Nanobody variants against EsuE

The target is EsuE from Lactobacillales, possibly a single domain of it: MSLLHLDFKSTALRHSTSLYAIIPEVTENFSRDQYQVLYLLHGMGDDYTKWVRRTNIEQYVRNYQLVVISAGFANSFYTNMKHGDDYWTFLTEELPSITNKLISISHDRKDHFVAGMSMGGFGAFKWALNKPEMFEVAGSFSGVLDPTAFFNDHDKGLLTALHLTGSEHYLKDVYDQVWGHGTTLAKTKNDLSWLLTHQQDQELPELYQYCGTEDPILQFNQKFADTADSLPSIRHNFYKSPGHHDWNYWDSCIHDFLDKLPLRK

The starting nanobody, numbered sequentially along its chain: QVQLQESGGGLVQPGGSLRLSCAASGFTVDDYLMSWVRQAPGEGREWVSSITEIGGKTYYADSVKGRFTIARDNVKNTLYLLMDSLKSDDTAVYYCARLDIEEGETSWGQGTQVTVSS

This is the structural model for those sequences.
């Protein structure tokens, strides 16, 4: 396996940024157009390095013809921010273009995957549900799947369990920077349960949720799952198991998630 | 306050029939997408059937198509699942669910046990 570090000037963000790419060893039996891709999205407070630094992702993918892409998204919630950079455009338009320039990726939707943890779980489902033609499978690990409830929750137990005690002003500042003060997310691209119920003709990606039973955001994950499970024609799987809101749990999630994907070796 | 109460479960032999009922209060069943969802021991949830609020269109999982019938009675404000030709694979807890498509919100009952065994 090769680990590529790319520093580049982003057109969408209008500044320099970085990514890691995990690239399989090329064998004589594969063409470049046969590579599959997994976009792996990070959480709030994290950067492009965290999946590599906190998990065994390189070891888990060593035998697959899979490119893994981890870029930096700040605290953007994968959004063209009201007071910040255009991270939705960067994610959905620029990052796939850069990935294809690094290595030739299969053009087949069946070979495209996205996953993430926490804010990145939100990002993965936001991308997959707003662009369902792009992905075969999407994964959310302890995802912030109800951002309205997450940002409006004043329960000190939630803040303590997420190590955010005394950070209520910080969360308000993040919301204001991303969406603006007083903006509602209902019935928008950020309302994931609403997107599930308002898909028209398109087959959605297969959805995999993971959430620890000791994770304070389990209730938001259960709410999303309840909606998905009540609808006809939704391919949806929800795994609850002992675990907290931490990287030990997310390492186990990505390992299990890879076993669910139609990966080529 | 929205409430859903399932009943009519029980023990039945293979090939038998049951009718499940879901009594609703706090809303009118024909105003929402209503679903039956089941969960076998040690398994994930499996969507079984839905009836739409507009047009009353019915949908069935392949595993039950031709054997199960979803219906509603707006006078009694009750959702039904008529189950025929039951198999051991139909053994599960059956839940009634209301989906508010416009708001993306769900409400669930407590479930009723169906057991199919010889």
């Amino acid at each position: 396996m090769s680990l590529l570090h790319l520093d580049f000037k982003s057109t969408a963000l209008r500044h320099s940024t970085s990514l890691y790419a995990i690239i399989p060893e090329v064998t004589e039996n594969f063409s470049r157009d046969q590579y599959q891709v997994l976009y792996l999205l990070h959480g709030m407070g994290d950067d492009y390095t965290k999946w590599v630094r906190r998990t065994n992702i390189e070891q888990y993918v060593r035998n697959y013809q899979l490119v893994v892409i981890s870029a930096g998204f700040a605290n953007s919630f994968y959004t063209n921010m009201k007071h910040g950079d255009d991270y939705w455009t960067f994610l959905t338009e620029e990052l796939p273009s850069i990935t294809n320039k690094l290595i030739s990726i299969s053009h087949d939707r069946k070979d495209h995957f996205v996953a993430g943890m926490s804010m990145g779980g939100f990002g993965a489902f936001k991308w997959a549900l707003n662009k369902p033609e792009m992905f075969e499978v999407a994964g959310s690990f302890s995802g912030v799947l109800d951002p309205t409830a997450f940002f409006n929750d004043h329960d000190k137990g939630l803040l303590t369990a997420l190590h955010l005690t005394g950070s209520e002003h910080y969360l308000k500042d993040v919301y204001d920077q991303v969406w603006g003060h007083g903006t509602t997310l209902a019935k928008t691209k950020n309302d994931l349960s609403w997107l599930l119920t308002h898909q028209q003709d398109q087959e959605l990606p297969e959805l995999y949720q993971y959430c620890g039973t000791e994770d304070p955001i389990l209730q938001f994950n259960q709410k999303f799952a309840d909606t998905a499970d009540s609808l006809p024609s939704i391919r949806h799987n929800f795994y609850k198991s002992p675990g907290h809101h931490d990287w030990n749990y997310w390492d186990s999630c990505i390992h299990d998630f890879l076993d669910k994907l139609p990966l080529r070796k | 306050q929205v409430q859903l109460q399932e009943s009519g479960g029980g023990l039945v032999q293979p090939g038998g029939s049951l009718r499940l009922s879901c009594a609703a209060s706090g809303f009118t069943v024909d105003d929402y997408l209503m679903s039956w969802v089941r969960q076998a021991p040690g398994e994930g949830r499996e969507w079984v059937s839905s009836i739409t609020e507009i047009g009353g269109k019915t949908y069935y999982a392949d595993s039950v198509k031709g054997r199960f019938t979803i219906a509603r009675d707006n006078v009694k404000n009750t959702l039904y699942l008529l189950m025929d030709s039951l198999k051991s694979d139909d053994t599960a807890v059956y839940y009634c669910a209301r989906l508010d498509i416009e708001e993306g919100e769900t409400s669930w009952g407590q479930g009723t046990q169906v057991t199919v065994s010889s």

Every structure and outcome here is a computed prediction, and none comes from a binding experiment.

The first design makes two swaps in the binder, Ile54 to Gly in CDR2 and Glu105 to Thr in CDR3. It ranks far higher than the start and becomes the baseline. Position 54 has no stable contact with the target before or after. Glu105 has none either, while Thr105 just grazes the target's Lys223 and Thr227. Elsewhere, the binder's Tyr59 comes to rest on the target's Pro232, and its Ile101 on the target's Thr197. The gain may come from this closer seating, but neither swap can be credited alone.

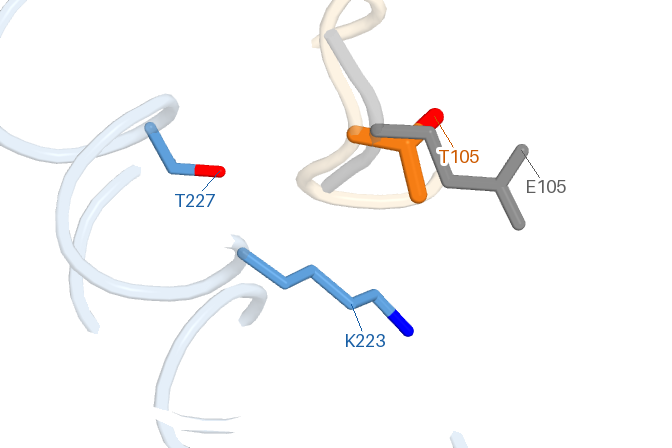
Glu105 to Thr, with the old side chain in gray, the new one in orange and the target's Lys223 and Thr227 in blue. Dashes in these pictures mark polar contacts in a single prediction; the description keeps to bonds found in a majority of the models.

Swapping Gly104 to Arg in CDR3 has a strongly negative predicted effect. The glycine's backbone hydrogen bonds to the target's Thr227. Arginine instead lies against the target's Ser193 and Trp194 and forms a salt bridge with Asp191. The binder's Thr106 and Trp108 gain contacts, but the preceding stretch of loop suffers: Ile101 and Glu102 lose their backbone hydrogen bonds to the target's Thr197 and Trp194, and Glu103 loses its salt bridge to the target's Lys187. The new side chain seems to displace more than it supplies.

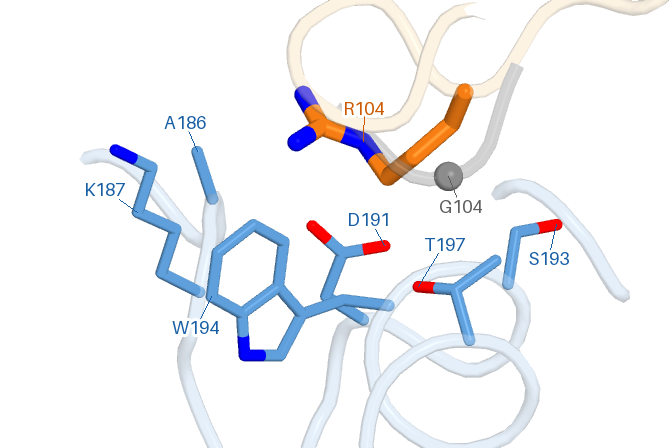
Gly104 to Arg, shown with target residues including Lys187, Asp191, Ser193 and Trp194.

With Gly104 to Gln, the design ranks far lower than the baseline. Glutamine trades the glycine's bond to the target's Thr227 for hydrogen bonds to Asp191 and the backbone of Trp194, and it sits against Ser193 and Trp194. Although the binder's Thr106 and Trp108 add some packing, its Leu99 and Ile101 lose their hold on the target's Thr197. Since a neutral side chain also does harm, bulk or the loss of glycine's backbone freedom is a likelier cause than charge.

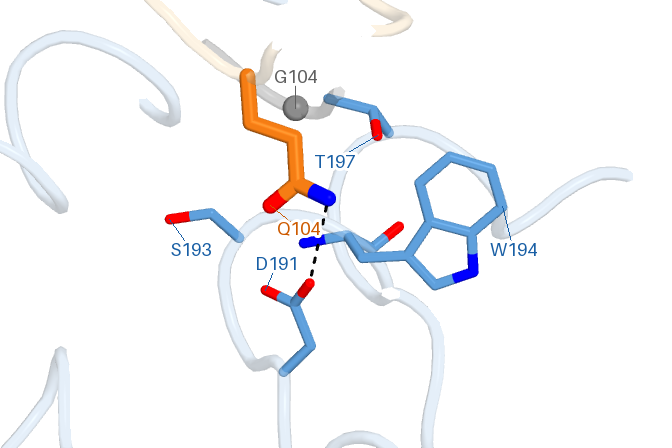
Gly104 to Gln beside the target's Asp191, Ser193, Trp194 and Thr197.

The next design changes Ser35 to Lys in CDR1, and the predicted effect is large and negative. In the baseline, this serine hydrogen bonds to the backbone of the target's Ser230. The variant cannot be placed reliably on the target, so its contacts are unknown. A long, charged side chain plausibly has no room where a small hydroxyl meets the target's main chain.

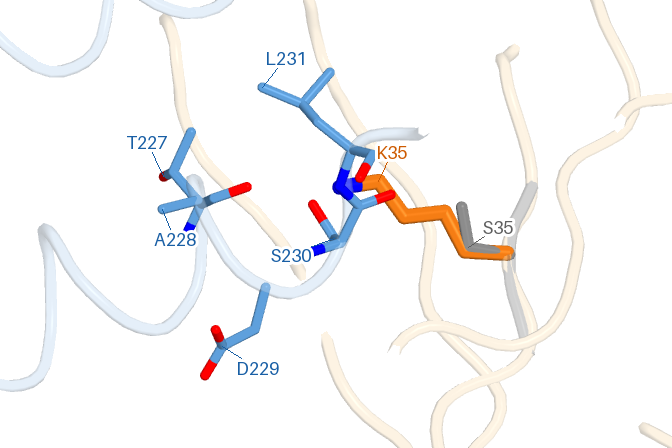
Ser35 to Lys, laid onto the baseline's pose, with the target's Thr227 through Leu231.

Pairing Glu102 to Asp with Gly104 to Arg in CDR3 gives a design that ranks much lower. Glu102 has a salt bridge to the target's Lys187 and a backbone hydrogen bond to Trp194, whereas the shorter aspartate holds no lasting contact. Arg104 again reaches the target's Asp191, Ser193 and Trp194, and again the binder's Ile101 and Glu103 lose their bonds to the target's Thr197 and Lys187. Arginine is very damaging by itself, so the cost of the aspartate cannot be separated out.

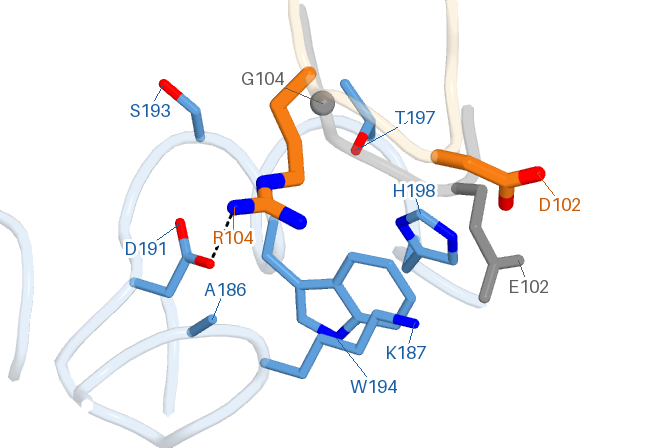
Glu102 to Asp and Gly104 to Arg, with target residues including Lys187, Asp191, Trp194 and Thr197.

For Leu99 to Ser in CDR3, the predicted effect is strongly negative. Leucine nestles against the target's Thr197 and Leu231. Serine instead hydrogen bonds to the backbone of the target's Ser230, and the nanobody adopts a different pose. This suggests that nonpolar contact here helps set the binder's orientation, a job the new polar bond does not take over.

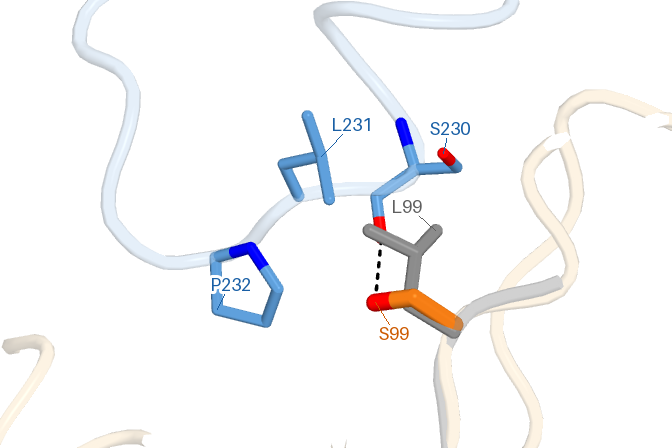
Leu99 to Ser, with the old binder laid onto the new pose, near the target's Ser230, Leu231 and Pro232.

Changing Asp30 to Ser in CDR1 leaves the ranking about where it was, and the baseline keeps its aspartate. Neither residue engages the target consistently. Further off, the binder's Trp108 gains packing against the target's Asp229, while its Ile101 loses packing on the target's Thr197 and its Glu102 loses the bond to the target's Trp194. These shifts appear to cancel or to matter little.

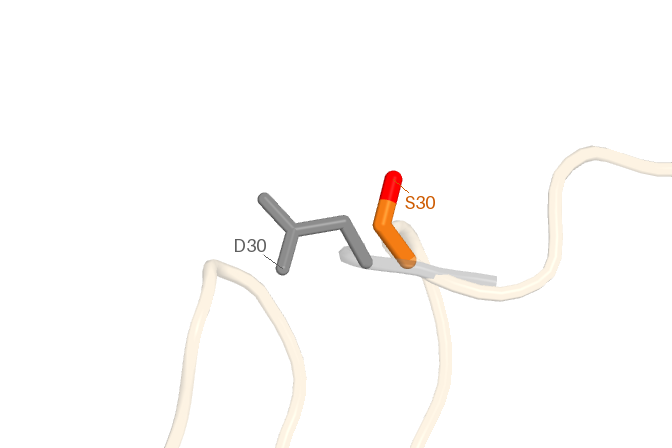
Asp30 to Ser, with no target residue near enough to be drawn.

A design with Leu99 to Val ranks higher, and the swap is carried forward. Where leucine touches the target's Thr197 and Leu231, valine lies against Ser230 and Leu231. The binder's Trp108 gains contact with the target's Asp229, and its Gly104 gives up the backbone bond to the target's Thr227. Read alongside the serine result, this suggests that position 99 needs to stay nonpolar, and that a compact, branched side chain fits the end of this target helix better than a longer one.

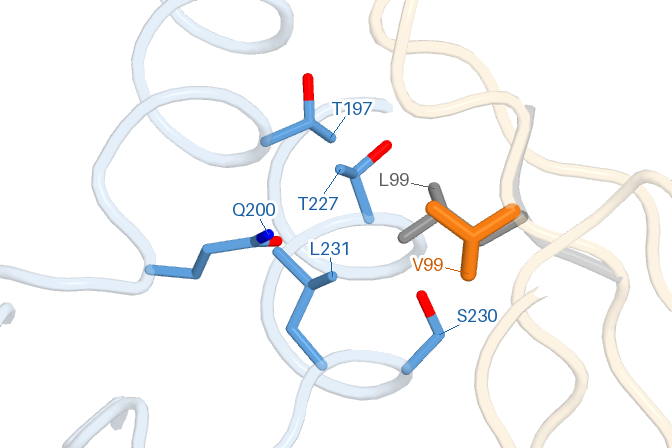
Leu99 to Val among the target's Thr197, Gln200, Thr227, Ser230 and Leu231.

Ser50 to Ile in CDR2 and Thr106 to Asn in CDR3 come together, with a large negative predicted effect. In the baseline, Ser50 only brushes the target's Ser230 and Pro232, and Thr106 rests on the target's Thr227. No dependable pose emerges for the variant. Isoleucine may crowd the interface, or asparagine may lose the fit of threonine's methyl group, but there are no new contacts to decide between these ideas.

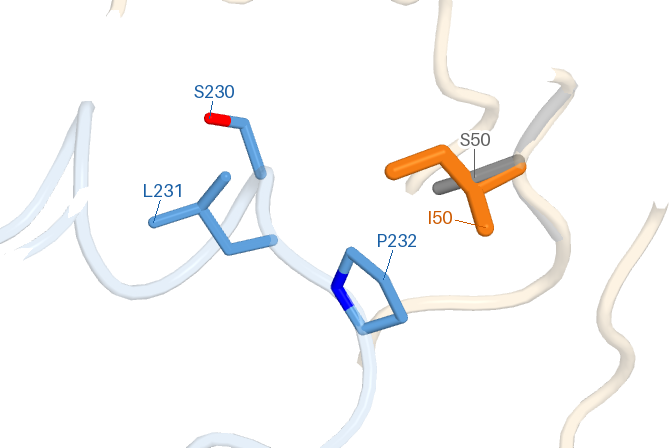
Ser50 to Ile, laid onto the baseline's pose, beside the target's Ser230, Leu231 and Pro232.

Another design combines Tyr59 to Arg in CDR2 with Thr106 to Tyr, and it ranks far lower. The original residues lie against the target's Pro232 and Thr227, respectively, and the variant's placement is too uncertain to read. Aromatic rings stack well on proline, so losing Tyr59 could be costly, as could forcing a large ring into position 106. Thr106 changes in both this design and the previous one, but in neither case alone, so its role remains unproven.

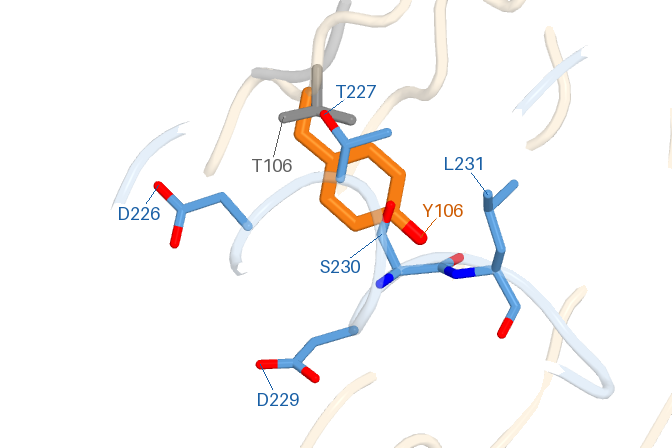
Thr106 to Tyr, laid onto the baseline's pose, with the target's Asp226, Thr227, Asp229, Ser230 and Leu231.

At the base of CDR3, Ala97 to Ser has a positive predicted effect and joins the baseline. Alanine scarcely reaches the target's Ser230, whereas serine hydrogen bonds to it. The same target residue also gains packing from the binder's Ser35 and a hydrogen bond from its Trp108. The added hydroxyl probably completes a small polar network while demanding very little extra space.

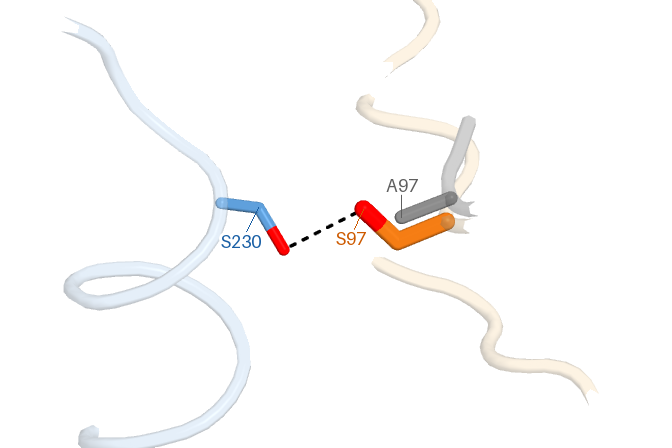
Ala97 to Ser next to the target's Ser230.

Swapping Ile101 to Phe in CDR3 sends the design far lower in the ranking. Isoleucine both leans on the target's Thr197 and bonds to it through the backbone. Phenylalanine still touches Thr197 and extends to the target's Leu231, but the hydrogen bond disappears. So do the bonds from the binder's Glu102, Glu103 and Trp108 to the target's Trp194, Lys187 and Asp226, respectively. Gly104 regains its bond to the target's Thr227, yet the larger ring appears to push the loop out of position.

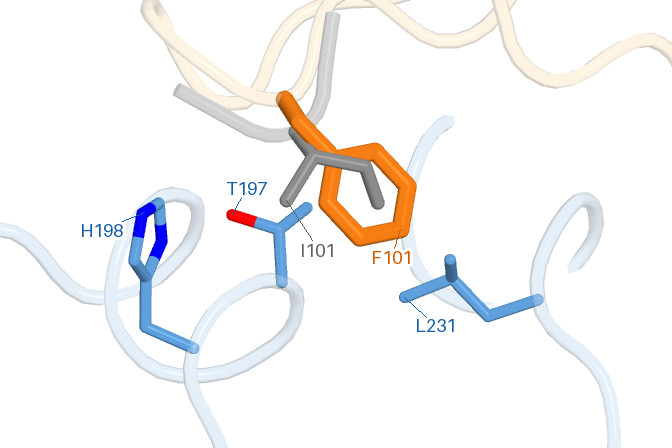
Ile101 to Phe with the target's Thr197, His198 and Leu231.

The predicted effect of Ile101 to Asn is negative, though less severe. Asparagine keeps the packing and backbone bond to the target's Thr197 and adds a backbone bond to His198, and the binder's Trp47 and Gly104 also gain contacts. The losses fall on its Trp108, which no longer hydrogen bonds to the target's Asp226 and Ser230 or lies against Asp229. The local contacts do not explain the drop, so the looser tryptophan is the more likely cause.

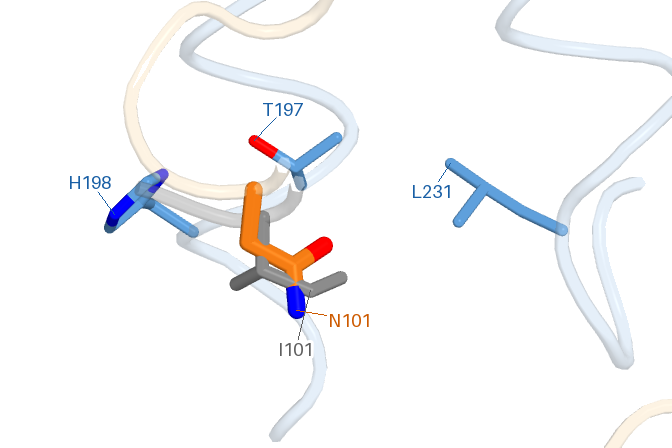
Ile101 to Asn with the target's Thr197, His198 and Leu231.

Gly104 to Arg, now made on the baseline carrying Ser97 and Val99, ranks far lower. Here the glycine only skims the target's Ser193, Trp194, Thr197 and Thr227. Arginine forms its salt bridge to the target's Asp191 and lies on Ser193 and Trp194, while the binder's Ile101, Glu102 and Glu103 lose the same bonds as with the earlier arginine swap made alone. This glycine has no hydrogen bond to give up, which supports the view that its value lies in the loop shape it allows.

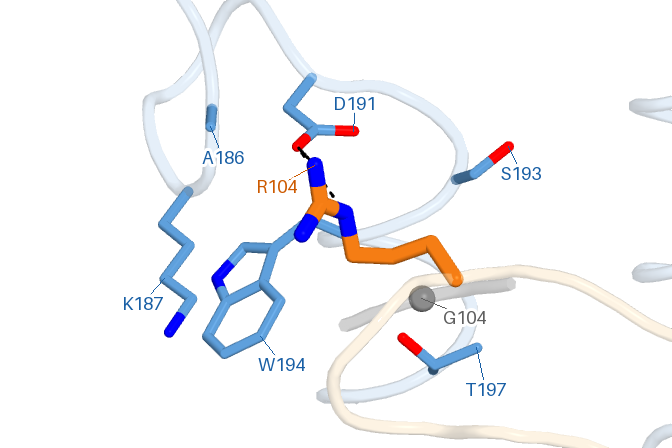
Gly104 to Arg, with target residues including Lys187, Asp191, Ser193, Trp194 and Thr197.

With Thr105 to His in CDR3, the predicted effect is roughly neutral, and threonine stays. Its faint contact with the target's Thr227 is not kept by histidine, while the binder's Thr106 gains a hydrogen bond to that residue. The side chain at 105 seems to contribute little directly.

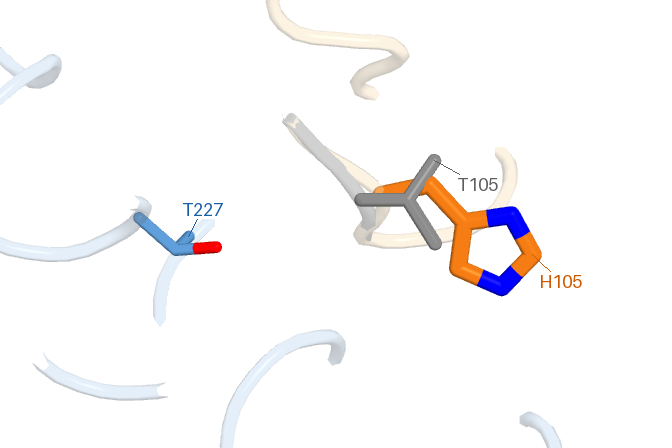
Thr105 to His near the target's Thr227.

The best design overall carries Ile54 to Gly, Ala97 to Ser, Leu99 to Val and Glu105 to Thr. It ranks far higher than the start, and its interface is predicted with confidence.

Its sequence is: QVQLQESGGGLVQPGGSLRLSCAASGFTVDDYLMSWVRQAPGEGREWVSSITEGGGKTYYADSVKGRFTIARDNVKNTLYLLMDSLKSDDTAVYYCSRVDIEEGTTSWGQGTQVTVSS

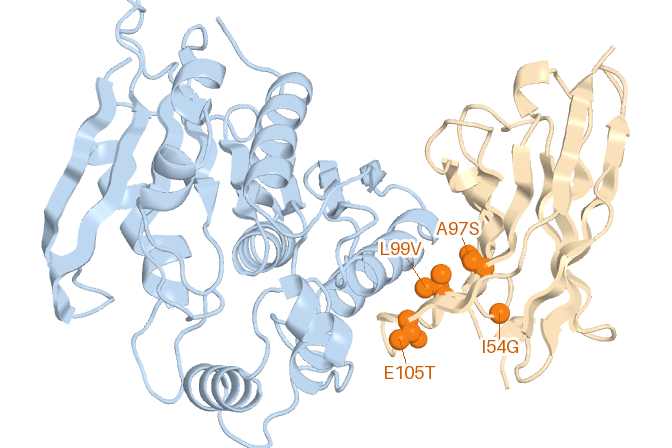
The whole final complex, with the target in pale blue, the binder in pale orange and the side chains that differ from the start as orange spheres.

The predictions favor a binder that surrounds the target's Ser230 with small side chains: serines at 35 and 97 for hydrogen bonds, and a compact nonpolar valine at 99. In the best model, the binder's Trp108 bonds to the target's Ser230 and the backbone of Asp226, and its Arg45 pairs with the target's Asp226 and Asp229. The binder's Trp47 and Tyr59 cover the target's loop at Leu231 and Pro232, and its Thr106 rests on the target's Thr227. None of these surrounding binder residues is varied alone, so the case for keeping them rests mainly on their contacts.

Along CDR3, the predictions favor isoleucine at 101 against the target's Thr197, glutamates at 102 and 103 facing the target's Lys187, and glycine at 104. Binder positions 30 and 105 look more tolerant. The predictions argue against lysine at 35, serine at 99, phenylalanine or asparagine at 101, and long side chains at 104, whose new contacts with the target's Asp191 come at the expense of those the loop already makes.